# Varying a minibinder against dihydrofolate reductase

The target is a bacterial dihydrofolate reductase: MSAVVPKLSIIAAVADNGVIGIDNRLPWHLPADLAHFKRLTLGKPILMGRRTWESLPGLLPHRTHVVISRNPDYRAEGGFVVTSLDQAIEQFGDVDELMLIGGAQLYAQALPRAARLYLTEVHIEPEGDAFFPAIDPAEWREVERIEGRVDERNPIPHHFVTYQRSSQ

The starting binder is: MLTEEEKKKKARNFLELIYYQMSFLADEGDDISENALGAKTAEDYIEVLKKAKKILPDFKKRTGMNESIFKEIIKEIEELIELLK

Structure prediction before any mutation:
Amino acid sequence: MSAVVPKLSIIAAVADNGVIGIDNRLPWHLPADLAHFKRLTLGKPILMGRRTWESLPGLLPHRTHVVISRNPDYRAEGGFVVTSLDQAIEQFGDVDELMLIGGAQLYAQALPRAARLYLTEVHIEPEGDAFFPAIDPAEWREVERIEGRVDERNPIPHHFVTYQRSSQ
Amino acid sequence: MLTEEEKKKKARNFLELIYYQMSFLADEGDDISENALGAKTAEDYIEVLKKAKKILPDFKKRTGMNESIFKEIIKEIEELIELLK
């Protein structure tokens, strides 16, 4: 098993049934989660798979975009392409925090190595074809839980939850 | 066959998607979202959709919005306007 990377964090919005996407899209619109995502990732390298990269409407300002693709010829205009999670960590890991933003395959690959999870719990059960990996409650300790405000623009109940990997 | 209320909901949801893209790229789109929240009639939604269609080409040039995503958004705006008529 690969060693834990203390600077590696995962950020995701996860429905109650584990869904994180359908057809490479979020199955909800929650501007408060976008604001939360932008605040937590600001100024940090963001690591993503090819499909996540291709779903972005463009570059998120003030963030280094690192695209993980096993195709060494893949080109991501405005981003940096690497061929593995290890290469991403090696080349971009001289920072306080690396933020992995998706998708499902990379979440599963990174979970055994991550030190922190920033999960938005979206309290609906949508249909989906992409899922967040199961987390072992023996390995992860909830350290913060903030109830999201529900209003006209954010009508879906949600919480912003931070987990740290347990030292035991 | 969609009902009048279902057509309006589809338009409102798509206008929020447009807002989401604009906020992602440049912290813009608040007026689109506010106008969509205040819209009541099919004509109200058509006006907001037309406004979005008018501003997005310049927004794309200024922010580098992905061409394929931009084209999909413009196509959907046109389809929604026809749906609401």

All structures, and the effect of every sequence change, are inferred from computer predictions rather than measured.

## The first helix and its neighbors

Assume Tyr19→Leu/Phe24→Ala/Ile69→Gly is introduced into the binder. Is binding predicted to drop?

Yes, it is. In the parent sequence, meaning the best design so far, Tyr19 rests on target Pro31, Phe24 on target Leu34, Leu56, Pro57 and Leu60, and Ile69 on target Pro57. The variant has no reliable pose. Lost nonpolar surface is a plausible cause, though no single change can be blamed.

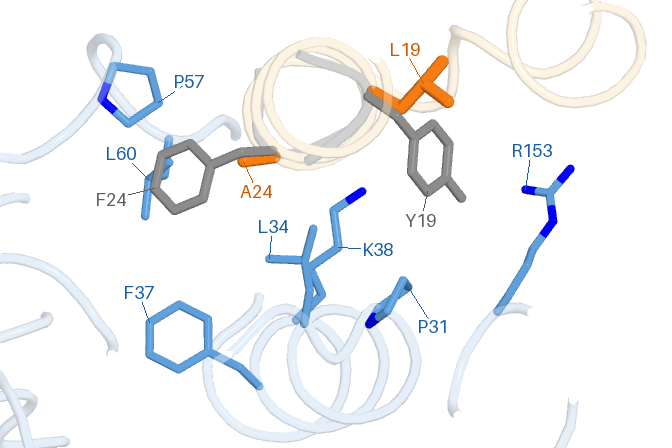
Phe24→Ala and Tyr19→Leu, with old side chains gray, new ones orange, and target residues including Pro31, Leu34 and Pro57 blue. Here and below, any dashes link polar atoms that lie close in one sampled model; the discussion ignores those that don't recur across predictions.

In which direction does Leu17→Met shift predicted affinity?

Downward. Leu17, on the first helix, touches target His29. With the more flexible methionine, the binder cannot be placed confidently, so the contacts leave the drop unexplained.

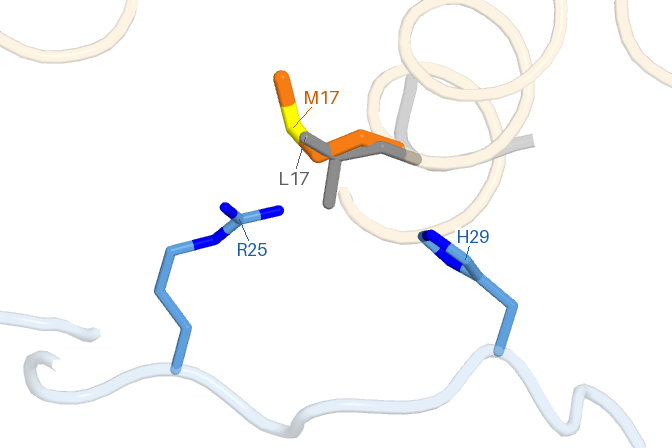
Leu17→Met beside target Arg25 and His29.

Does Tyr20→Leu/Phe24→Trp/Leu25→Met hurt or help predicted binding?

It hurts greatly. Binder Tyr20 meets target Leu34, Phe24 occupies the adjoining hydrophobic patch, and Leu25 covers target Pro57 and Gly58. Reshaping all three leaves no trustworthy pose, perhaps because the surfaces no longer match.

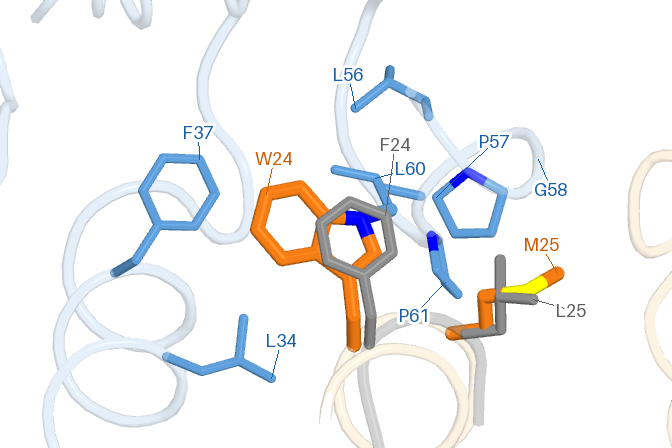
Phe24→Trp and Leu25→Met near target Leu34, Pro57, Gly58 and Leu60.

Is the Tyr20→Trp variant expected to bind less or more avidly than the parent sequence?

About equally. The larger ring keeps target Leu34 and adds His29 and Pro57, while binder Glu16 gains a hydrogen bond to that histidine. The extra contacts bring no clear advantage, and Tyr20 stays.

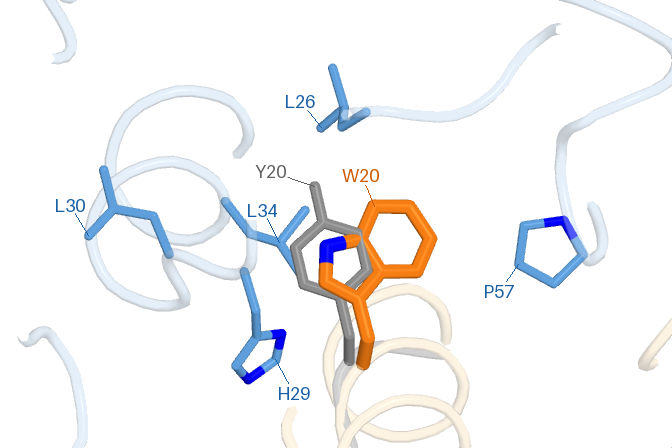
Tyr20→Trp among target His29, Leu34 and Pro57.

Suppose the binder carries Phe24→Tyr/Asp27→Thr/Glu34→Asn. Is binding predicted to drop?

Yes, and the pose becomes uncertain. Tyrosine brings a hydroxyl to a hydrophobic site, and threonine cannot keep the salt bridge from binder Asp27 to target Lys38. Either could matter, whereas binder Glu34 only grazes target Arg153 to begin with.

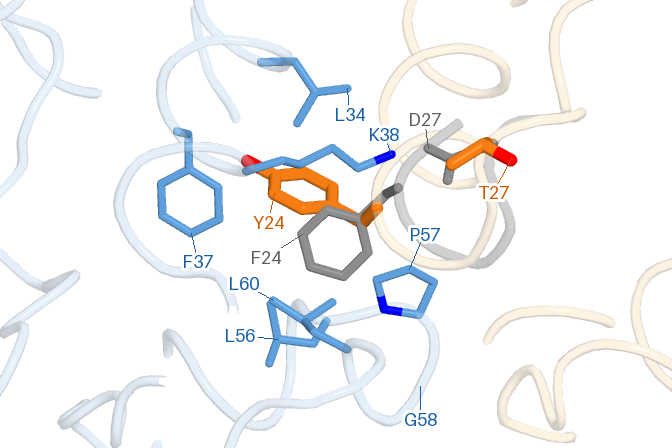
Phe24→Tyr and Asp27→Thr near target Leu34, Lys38 and Pro57.

## The second helix at target Arg153

Which way does Glu34→Asn alone move affinity?

Neither way; predicted affinity is about level. A glancing contact with target Arg153 becomes a hydrogen bond, and the change is not kept. This suggests that the previous variant's drop involves its other changes.

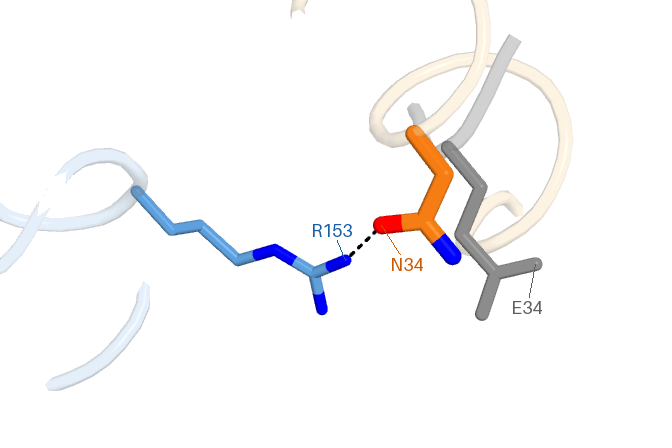
Glu34→Asn beside target Arg153.

## The patch around target Leu34 and Pro57

Does Phe24→Leu hurt or help modelled binding?

It helps greatly. Leucine keeps target Leu34, Pro57 and Leu60, and exchanges Leu56 for Phe37. Binder Tyr19, Tyr20 and Ser23 gain contacts with target His29, Leu26 and Leu34, respectively, so the smaller side chain may let the helix settle better. Although binder Asp27 and Asp30 lose their salt bridges to target Lys38 and Arg153, this variant becomes the parent sequence.

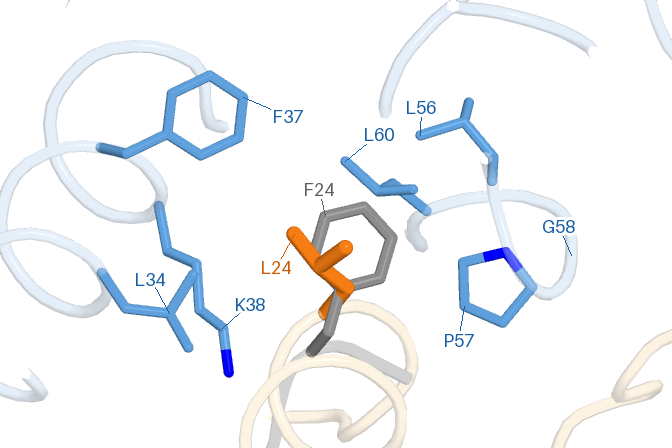
Phe24→Leu among target Leu34, Phe37, Leu56, Pro57 and Leu60.

Does the Leu17→Glu/Leu24→His/Glu34→Thr variant bind less or more avidly than this parent sequence?

Far less avidly, the prediction says. Binder position 17 loses its current partner, target Arg25, and position 34 loses the salt bridge it now makes to target Arg153. His24 touches the same residues as leucine, but puts a polar ring among hydrophobic side chains. Any of these could contribute.

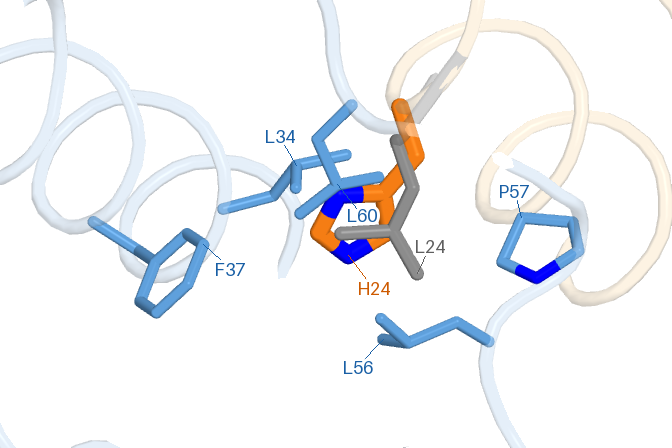
Leu24→His among target Leu34, Phe37, Pro57 and Leu60.

Assume Leu24→Trp is introduced. Is binding predicted to drop?

Yes. Tryptophan reaches the same target residues, but binder Tyr19 loses target His29 and Arg153, and binder Gln21 loses target Pro57. Gains elsewhere, including the salt bridge to target Lys38, do not compensate. Like phenylalanine, it may be too bulky for the helix to sit well.

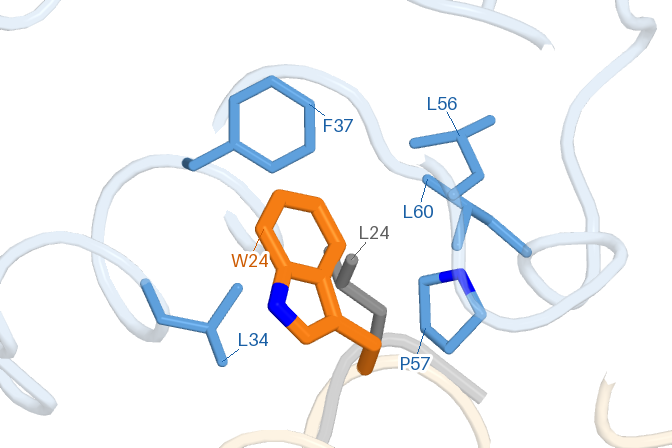
Leu24→Trp among target Leu34, Phe37, Pro57 and Leu60.

In which direction does Ile69→Leu shift affinity?

Neither; computed affinity stays about the same. Both isomers reach target Pro57 from the fourth helix, so their different branching seems to matter little. The parent sequence keeps Ile69.

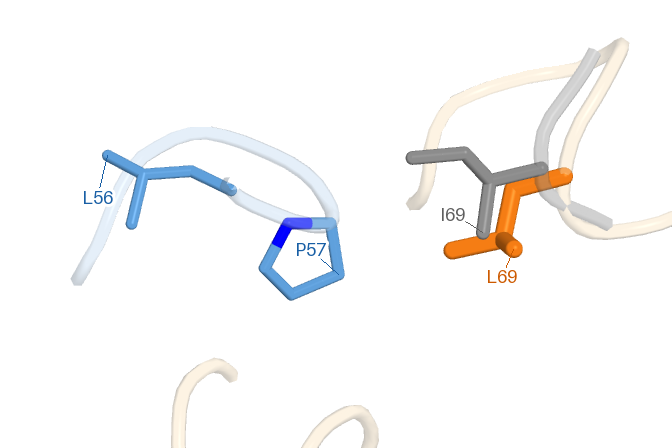
Ile69→Leu beside target Leu56 and Pro57.

## The surrounding target loops

Does Gln21→Arg/Asp27→Pro/Leu37→Gln hurt or help predicted binding?

It hurts. Arg21 preserves the contact with target Pro57, but Pro27 gives up target Pro61 and a hydrogen bond to His62. Gln37 only brushes target Glu152 and Arg153, where leucine fits closely, and binder Glu34 loses its salt bridge. The cost may be shared among these losses.

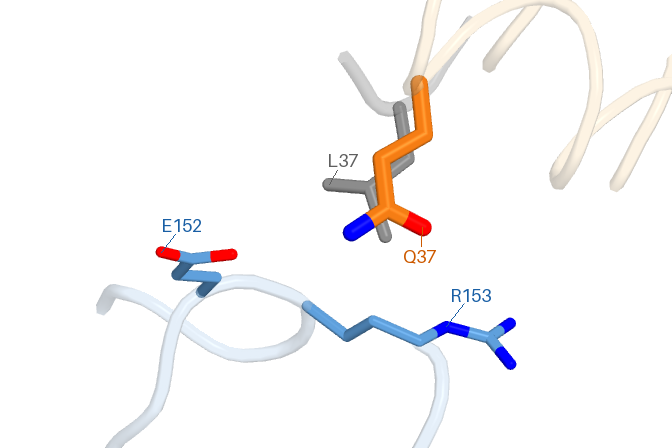
Leu37→Gln beside target Glu152 and Arg153.

Is the Leu25→Asp variant expected to bind less or more avidly than the parent sequence?

Far less avidly. Leu25 lies against target Pro57 and Gly58, and with aspartate no dependable pose emerges. A short, charged side chain probably covers this surface poorly and is costly to remove from water.

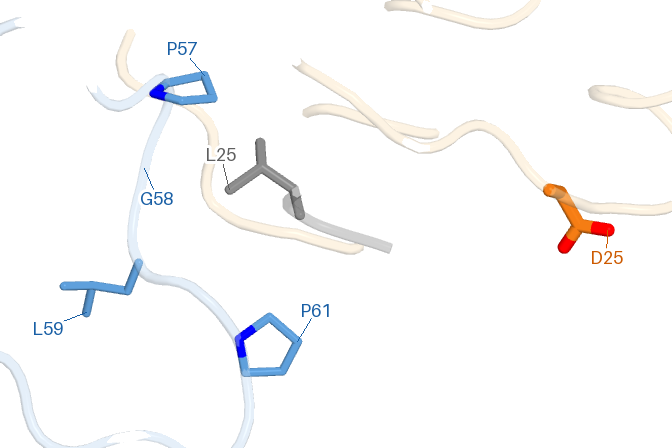
Leu25→Asp, with the variant laid onto the parent sequence's pose, near target Pro57 and Gly58.

Suppose Glu34→Tyr is introduced. Is binding predicted to drop?

Yes. Glutamate lies against target Arg153 and pairs with its charge, while tyrosine finds no lasting partner. Since asparagine hydrogen-bonds there and is tolerated in the starting design, keeping some polar link to this arginine may be what counts.

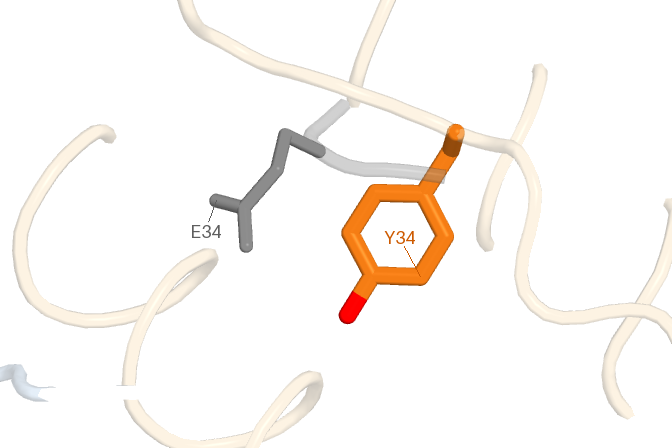
Glu34→Tyr, with the old binder laid onto the new pose and no target residue close enough to draw.

Which way does Glu16→Phe/Ser23→Ala/Ala36→Val move predicted affinity?

Sharply downward. Binder position 16 still touches target His29, and position 36 has no steady contact before or after. Ala23 only skims target Leu34, and binder positions 23 and 26 lose backbone hydrogen bonds to target Lys38. These losses may outweigh gains such as binder Tyr20's hydrogen bond to target Leu30, but the changes' effects cannot be separated.

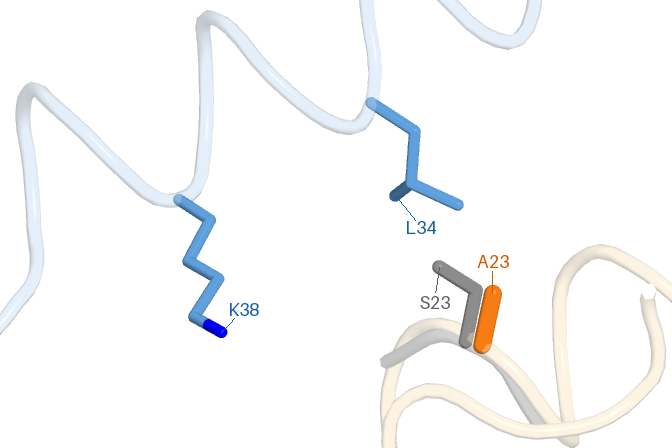
Ser23→Ala beside target Leu34 and Lys38.

Does Leu17→Tyr/Glu34→Asp/Asn66→Lys hurt or help modelled binding?

It helps, and all three changes are kept. Tyr17 stays on target Arg25, and Asp34 retains the salt bridge to target Arg153. Lys66, in a binder loop, preserves asparagine's contacts with target Pro57, adds packing against Trp53, Leu56 and Gly58, and hydrogen-bonds to the backbones of Trp53 and Leu56. Binder Asp27 regains target Lys38, while binder Tyr19 loses its hydrogen bond to target Arg153. Lysine's long reach and terminal amine may explain the gain, but no variant isolates it.

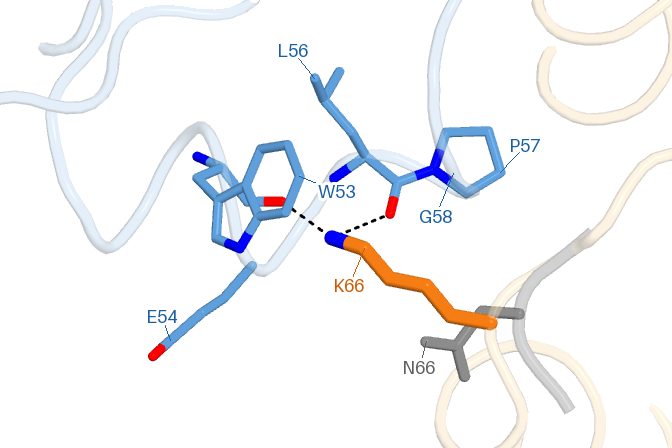
Asn66→Lys among target Trp53, Leu56, Pro57 and Gly58.

## The whole interface

The best design carries Leu17→Tyr/Phe24→Leu/Glu34→Asp/Asn66→Lys and is predicted to bind far better than the start: MLTEEEKKKKARNFLEYIYYQMSLLADEGDDISDNALGAKTAEDYIEVLKKAKKILPDFKKRTGMKESIFKEIIKEIEELIELLK

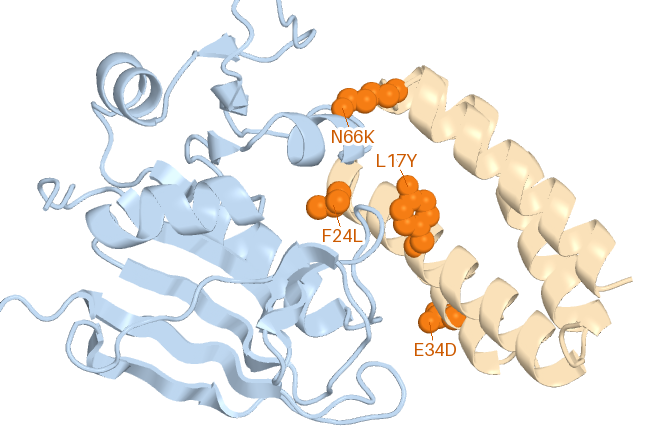
The final complex, with the target pale blue, the binder pale orange and side chains that differ from the start as orange spheres.

The predictions favor a compact hydrophobic center on the binder's first helix: Leu24 against target Leu34, Phe37, Pro57 and Leu60, and Leu25 over target Pro57 and Gly58. Nearby, binder position 20 accepts tyrosine or tryptophan, and position 69 isoleucine or leucine.

Around that center, they favor an acidic or small polar residue at binder position 34, facing target Arg153. With support only from combined changes, they also favor Ser23 and Asp27 at target Lys38, Tyr17 at target Arg25, Leu37 at target Glu152, and Lys66 reaching the backbone of target Trp53 and Leu56.

They disfavor aromatic rings at binder position 24, aspartate at 25, tyrosine at 34 and, in the starting design, methionine at 17.